The site on small ribosomal subunit protein bS18 from Petrotoga mobilis poses a mixed chemical problem. Basic helical side chains sit beside methionines and loops with nonpolar and backbone groups on offer, so a binder must cover greasy surface without leaving polar atoms stranded. The binder here is an antibody Fv. All structures and effects come from comparing computed models, not from measurement.

Target: MAYVKKERKRIKKCKLCRDNVEYIDYKDVRKLKEFMNDKGKILPKRINGNCAKHQRMVRTAIQRARKMMLVPYVNE

Starting Fv: VH: QITLKESGPTLVKPTQTLTLTCTFSGFSLDTDYIGLSWIRQPPGKALEWLASILLDDLKLYNPSLKSRLTVTKDTSKNQVVLTMTNMDPVDTATYYCARLTKLRFDYWGQGTLVTVSS VL: DIQMTQSPSSLSTSVGDRVTITCRASQDELIRVAWYQQKPGKAPKLLIYDDSKLESGVASRFSGSGSGTDFTFTISSLQPEDVATYFCQQFFNGLSTFGQGTKLEIK

Folding the sequences together gives this model.
């Protein structure tokens, strides 16, 4: 998969921006888990270190993965 | 009301292909968090999950049996079909279909005993 | 991938006693554990899901707890109708596995 390399002038150090991430594969469970806590909640943008754009991408991927039984739904 | 019922042969010979049909009602497989699963239980032994079919035709298989299993659905008939190739006497078991809801199996068919014998 | 090791394999106890059954996951993943009751000749019946949530219509003497790798199913006061085999089950990364089962009897 290809990454866009022009991630410049970021005030916040978003890891996904630094890696030029263009999309997040909802089937990549190991990567999605990095953005979730032990109850299956999506970690907040501040904790994930994501910019707003990438946080939305993470949320979309995790929500789809939940519906497809790849990662758990929130356990409350 | 939600129901599931397994149908198919109760006796198959070694090497033959088993085809089982689950006919269900009261829910749709076009629903988020919902799937239909096949689970078997050899007499007196533990339950073993075989396969599930979910939204967008996503198919999940037990890795130890994946080369032998195929699951398909026909939404117009409310049916899911399991095919298992190269049957062996060790595959003798009760075969269940069950609804998969948010990572658990909340409704089960009555099961059908399939005996694999010469 | 993830094995569920259930113990004990069988248990014989008295009406009114507290029953405890455990399942241990082989890996510390984001699993969700469910518990099922199965009577002879019948399909399993879901009792507990998401580790500790009671299924609708299930008696309150049944409970589940645990997290990580260690999960516990409890019957607070055993009743005669609770004689059955109990299974734990997990689902993670599109794969499900069951524990080996615990046969519960009244002595």
């Amino acid at each position: 998969m290809a990454y866009v390399k022009k991630e410049r002038k970021r005030i916040k150090k978003c890891k996904l921006c630094r890696d030029n991430v263009e999309y997040i594969d909802y089937k990549d469970v190991r990567k999605l888990k990095e953005f979730m806590n032990d109850k299956g909640k999506i970690l907040p943008k501040r904790i994930n270190g994501n910019c707003a754009k990438h946080q939305r991408m993470v949320r979309t991927a995790i929500q789809r993965a939940r519906k497809m039984m790849l990662v758990p739904y929130v356990n409350e | 009301q939600i129901t599931l019922k397994e149908s198919g042969p109760t006796l198959v010979k070694p090497t033959q292909t088993l085809t089982l049909t689950c006919t269900f009602s009261g829910f749709s497989l076009d629903t988020d968090y919902i799937g239909l699963s096949w689970i078997r239980q050899p007499p007196g032994k533990a339950l073993e999950w075989l396969a599930s079919i979910l939204l967008d035709d996503l198919k999940l298989y037990n890795p130890s049996l994946k080369s032998r299993l195929t699951v398909t659905k026909d939404t117009s008939k409310n049916q899911v079909v399991l095919t298992m190739t190269n049957m062996d006497p060790v595959d003798t078991a009760t075969y269940y279909c069950a609804r998969l809801t948010k990572l658990r199996f909340d409704y089960w068919g009555q099961g059908t005993l399939v005996t694999v014998s010469s | 991938d993830i094995q569920m090791t259930q113990s004990p394999s069988s248990l014989s106890t008295s009406v009114g006693d507290r029953v405890t059954i455990t399942c241990r996951a082989s890996q510390d993943e984001l699993i969700r554990v469910a518990w099922y009751q199965q009577k002879p000749g019948k399909a399993p019946k879901l009792l507990i899901y998401d580790d500790s949530k009671l299924e609708s219509g299930v008696a309150s003497r049944f409970s589940g707890s645990g997290s990580g790798t260690d999960f516990t199913f409890t019957i607070s006061s055993l009743q005669p109708e609770d004689v059955a085999t109990y299974f734990c089950q997990q689902f993670f990364n599109g794969l499900s596995t069951f524990g080996q089962g615990t046969k519960l009897e009244i002595k």

Binder residues carry H: or L: for the heavy or light chain, and target residues have no prefix. Numbering is sequential along each chain. The template is the best design so far.

## Mutant 1: L:R32H

Substitution L:R32H is predicted to underperform the template. In CDR-L1, arginine hydrogen-bonds to the backbone of K39 and Y73 and rests against P72 and N75. Histidine keeps only P72, and the L:D51 hydrogen bond to N75 also disappears. The shorter side chain probably cannot span these loops.

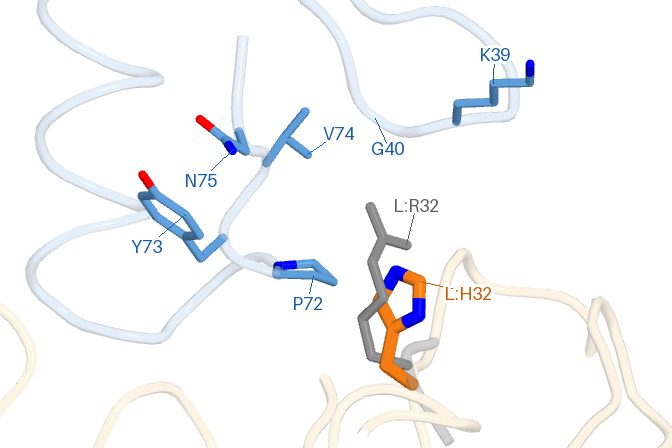
L:R32H near K39, P72, Y73 and N75, with the old side chain gray, the new one orange and target residues blue. These views use one predicted model apiece and draw its polar contacts as dashes; the text follows the consensus of the predictions, so the two can differ.

## Mutant 2: H:D32W

The binder with H:D32W falls far below the template in predicted binding. The CDR-H1 aspartate lies against helical K67 and forms a salt bridge with it. The mutant cannot be placed reliably, so its contacts are unknown, though the indole may be too bulky here.

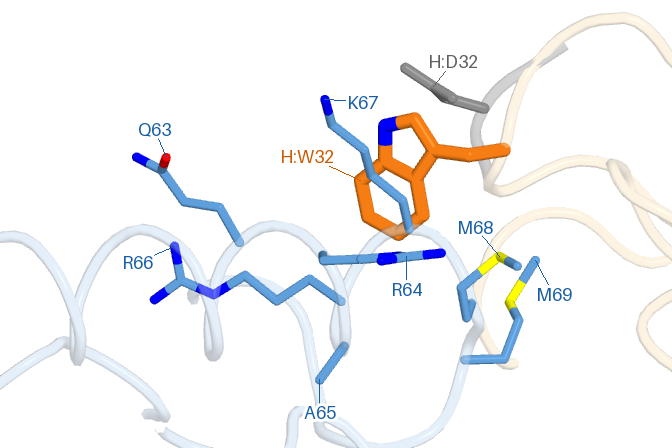
H:D32W overlaid on the template pose, near R66, K67 and M68.

## Mutant 3: L:E29D

When L:E29D is modeled, the complex is stabilized. Both acids form a salt bridge from CDR-L1 to helical K33, so the contacts alone do not explain the gain. Aspartate, one methylene shorter, may give up less flexibility on pairing. This mutant becomes the template.

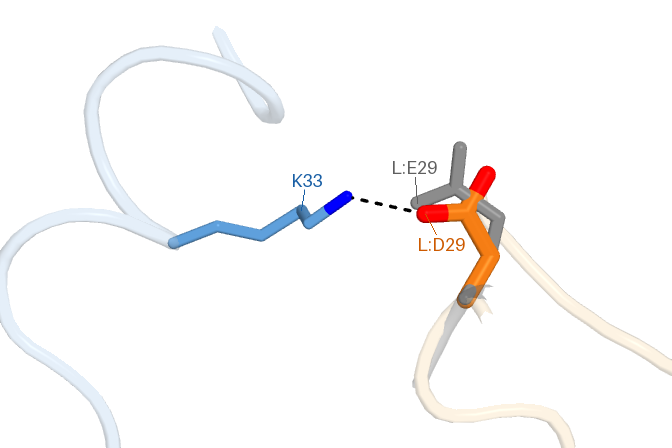
L:E29D beside K33.

## Mutant 4: L:F91L and L:N93V

The binder bearing L:F91L and L:N93V is expected to engage the target about as tightly as the template. In CDR-L3, leucine only grazes M69, where phenylalanine packs. Valine keeps the V29 contact but lacks asparagine's backbone hydrogen bond with L70. L:R32 loses K39 and N75 while L:L30 gains K39. These losses leave the tie unexplained, and the template stays.

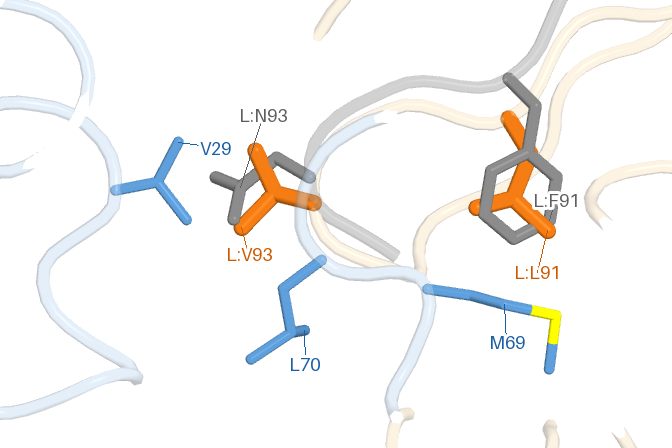
L:F91L and L:N93V with V29, M69 and L70.

## Mutant 5: H:L58R and L:F92P

The set H:L58R and L:F92P stands far below the template in the predictions. H:L58 in CDR-H2 covers M68 and L70, while L:F92 in CDR-L3 meets V29 and K33. No dependable pose emerges for the mutant. Either a charge on a nonpolar patch or a proline constraining the loop could be responsible.

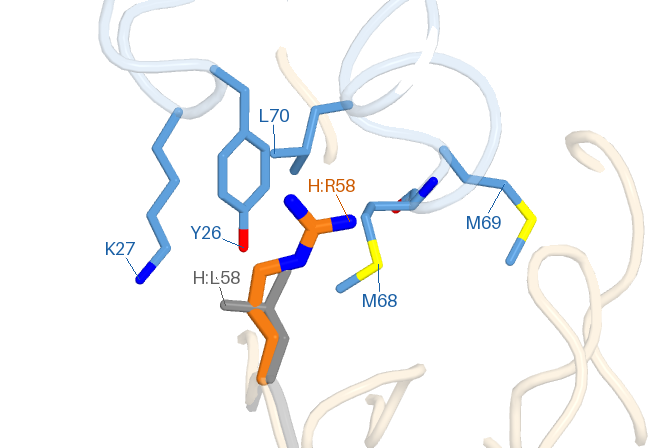
H:L58R overlaid on the template pose, near K27, M68 and L70.

## Mutant 6: H:Y33E and L:R32P

The binder with H:Y33E and L:R32P is predicted to underperform the template by a wide margin. H:Y33 in CDR-H1 lies along R66 and K67 and bonds backbone to backbone with K67. The mutant's placement is uncertain. Glutamate offers no aromatic face and proline none of arginine's hydrogen-bond donors, but their effects cannot be separated.

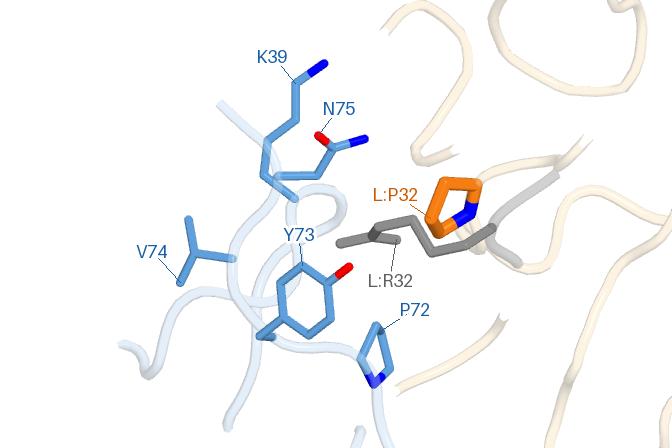
L:R32P overlaid on the template pose, near K39, P72 and Y73.

## Mutant 7: H:L58V

When H:L58V is modeled, the stability of the complex is essentially unaffected. Valine keeps M68 but no longer reaches L70, and hydrogen bonds from H:K102 and H:R104 to Y73 drop out. A smaller aliphatic group appears sufficient, although the template keeps leucine.

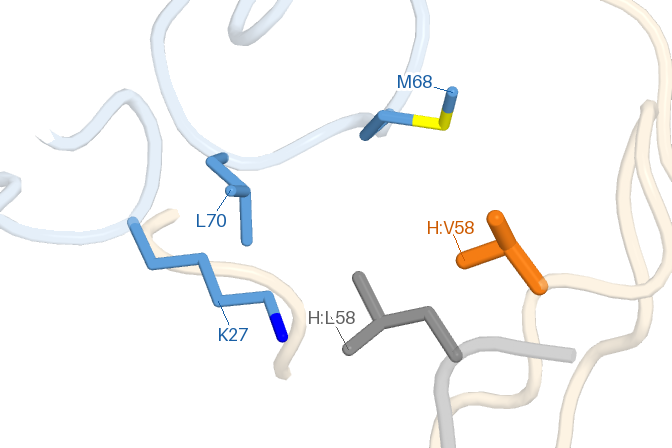
H:L58V with K27, M68 and L70.

## Mutant 8: L:F92Y

The binder bearing L:F92Y is predicted to engage the target less tightly than the template. The ring stays on V29 but trades K33 for P72, and L:G94 loses its backbone hydrogen bond with M69. Accommodating the hydroxyl may shift CDR-L3.

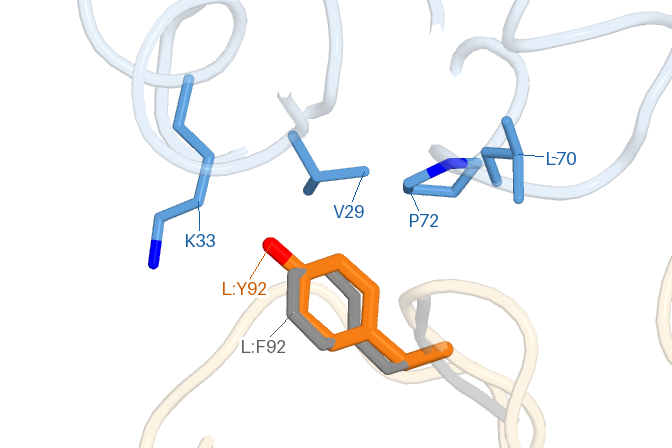
L:F92Y among V29, K33, L70 and P72.

## Mutant 9: L:R32Y

Substitution L:R32Y has a computed standing far below the template. Tyrosine retains P72 and the bond to the Y73 backbone but loses K39 and N75. The hydrogen bonds from H:R104 to Y73 and L:D51 to N75 also go, and L:F92 leaves V29, although L:L30 gains K39. A rigid ring seems to unsettle its neighbors.

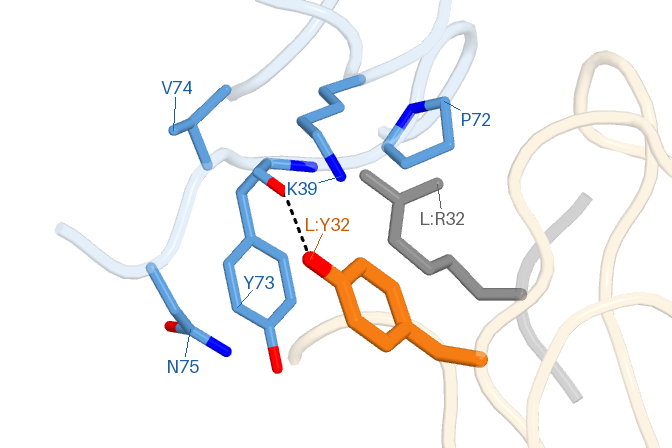
L:R32Y near K39, P72, Y73 and N75.

## Mutant 10: H:L55P and H:T101F

The binder with H:L55P and H:T101F is predicted to outbind the template. Proline in CDR-H2 keeps leucine's contact with M68, and H:D56 now joins it. In CDR-H3, phenylalanine only brushes M69, as threonine does. The H:D32 salt bridge, the H:K102 bond to Y73 and the L:R32 contact with N75 are lost. Proline may brace its loop against M68, but neither substitution is tested alone. Both enter the template.

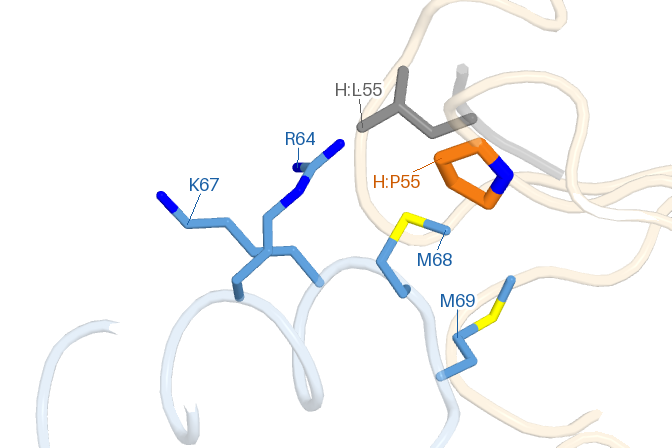
H:L55P near K67, M68 and M69.

## Mutant 11: H:D32K and L:D50Y

When H:D32K and L:D50Y are modeled, the complex is about as stable as before. Lysine still lies against K67, now bringing like charges together. In CDR-L2, tyrosine stays against Y73, replacing aspartate's hydrogen bond with one to the Y73 backbone, and H:K102 gains a salt bridge to E76. Gains and repulsion may cancel. Neither substitution is kept.

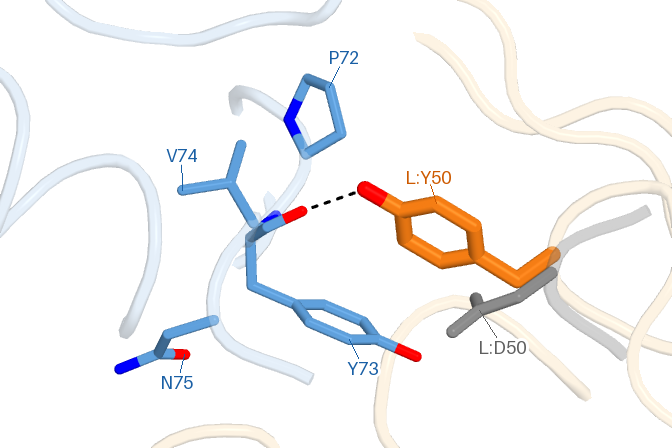
L:D50Y beside P72, Y73, V74 and N75.

## Mutant 12: H:L60K and H:L103A

The binder bearing H:L60K and H:L103A is expected to engage the target more tightly than the template. Lysine in CDR-H2, like leucine, merely skims L70. Alanine in CDR-H3 gives up packing against M69, P72 and Y73, keeping a faint touch on M69, while L:F91 settles against that methionine. Relief of crowding is plausible, as is a better fit of lysine at the rim. Both are carried forward.

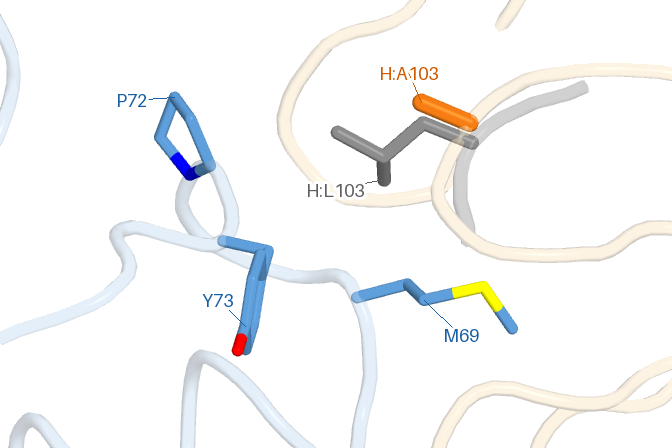
H:L103A with M69, P72 and Y73.

## Mutant 13: H:L54S

Substitution H:L54S ranks far behind the template in the predictions. This CDR-H2 leucine only lightly touches M68, M69 and L70. Serine loses L70, while H:D32 regains its salt bridge to K67. These small changes do not explain the drop, and leucine may instead support the loop or exclude water.

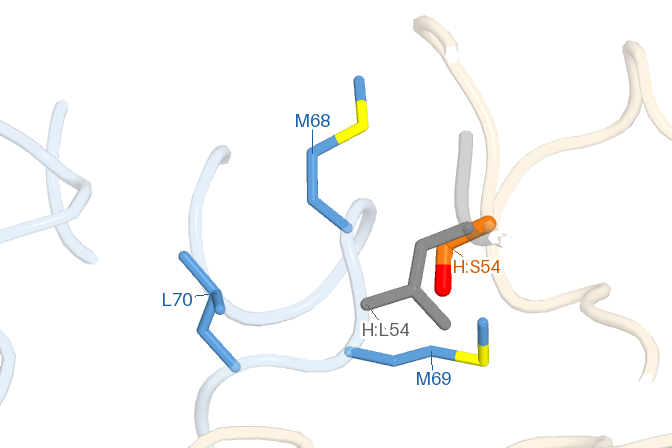
H:L54S facing M68, M69 and L70.

## Mutant 14: H:Y33H and H:L54Y

The binder with H:Y33H and H:L54Y is computed to underperform the template greatly. In the template, H:Y33 contacts R66, K67 and Y73, and H:L54 borders the methionines. The mutant has no trustworthy placement. A smaller ring at the first position or crowding at the second could be the cause.

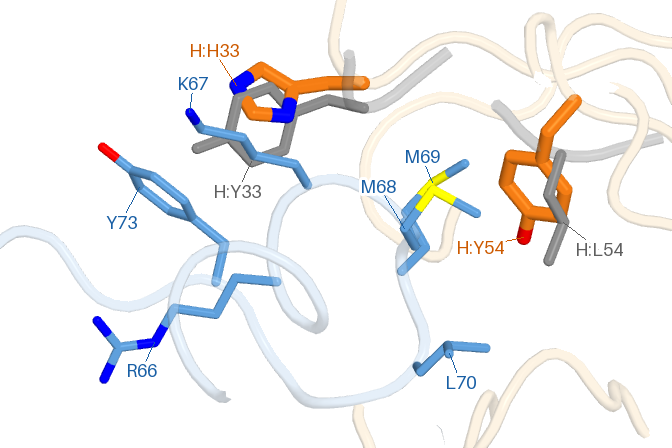
H:Y33H and H:L54Y overlaid on the template pose, near R66, K67, M68, M69 and Y73.

## Mutant 15: H:F101L and L:G94V

When H:F101L and L:G94V are modeled, the complex is destabilized. Leucine, like phenylalanine, scarcely reaches M69. Valine exchanges glycine's backbone hydrogen bond with M69 for glancing contacts along M68 to L70. L:N93 loses its bond with L70, and L:L30 leaves M36 and G40 for K39. A branched side chain may distort CDR-L3, though its effect is not isolated. The template stays.

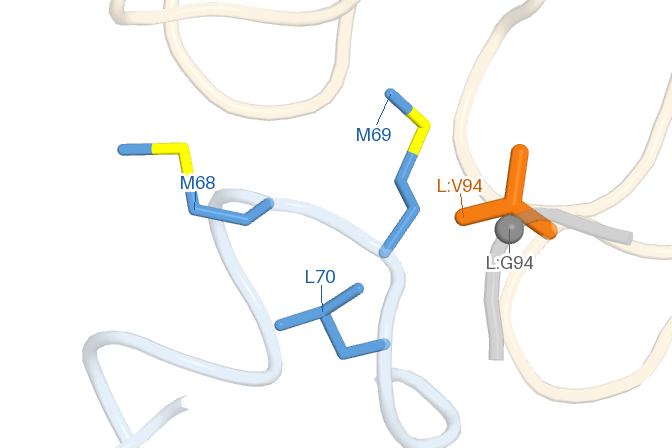
L:G94V beside M68, M69 and L70.

## What the target wants

The best design carries L:E29D, H:L55P, H:T101F, H:L60K and H:L103A. It is predicted to bind far better than the start, with a confidently modeled interface.

Final Fv: VH: QITLKESGPTLVKPTQTLTLTCTFSGFSLDTDYIGLSWIRQPPGKALEWLASILPDDLKKYNPSLKSRLTVTKDTSKNQVVLTMTNMDPVDTATYYCARLFKARFDYWGQGTLVTVSS VL: DIQMTQSPSSLSTSVGDRVTITCRASQDDLIRVAWYQQKPGKAPKLLIYDDSKLESGVASRFSGSGSGTDFTFTISSLQPEDVATYFCQQFFNGLSTFGQGTKLEIK

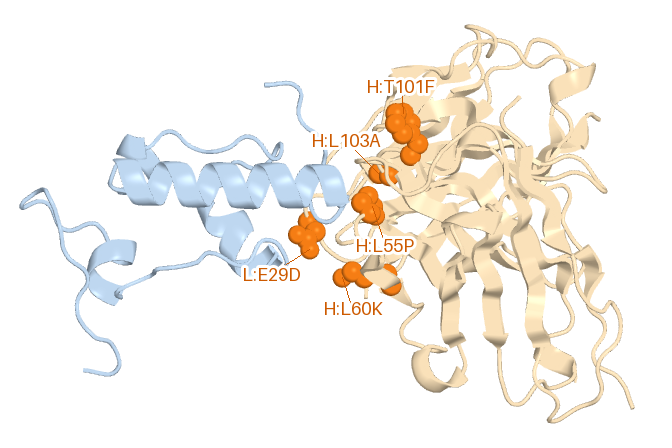
The final complex, with the target pale blue, the binder pale orange and side chains that differ from the start as orange spheres.

The predictions favor nonpolar cover for M68, M69 and L70, supplied by H:P55, H:L58, H:L100 and L:F91, with H:L54 alongside. Valine can replace H:L58, and the small H:A103 is favored together with H:K60. The same target segment takes backbone hydrogen bonds from H:Y33, L:G94 and L:N93, although the last is lost in one mutant without clear cost.

Around this core, the models prefer a short acid, L:D29, opposite K33, a hydroxyl-free ring, L:F92, on V29, and the long, flexible L:R32 by P72, even though its hydrogen bonds are absent from the final model. The aromatic H:Y33 covers R66, K67 and Y73, and the aliphatic L:L30 lies across the M36 loop. A salt bridge to K67 appears dispensable.

The predictions disfavor rings in place of L:R32, tryptophan at H:D32, serine at H:L54 and tyrosine at L:F92. Replacing H:Y33, or introducing H:L54Y, H:L58R, L:R32P, L:F92P or L:G94V, also looks risky, but that evidence comes only from paired substitutions.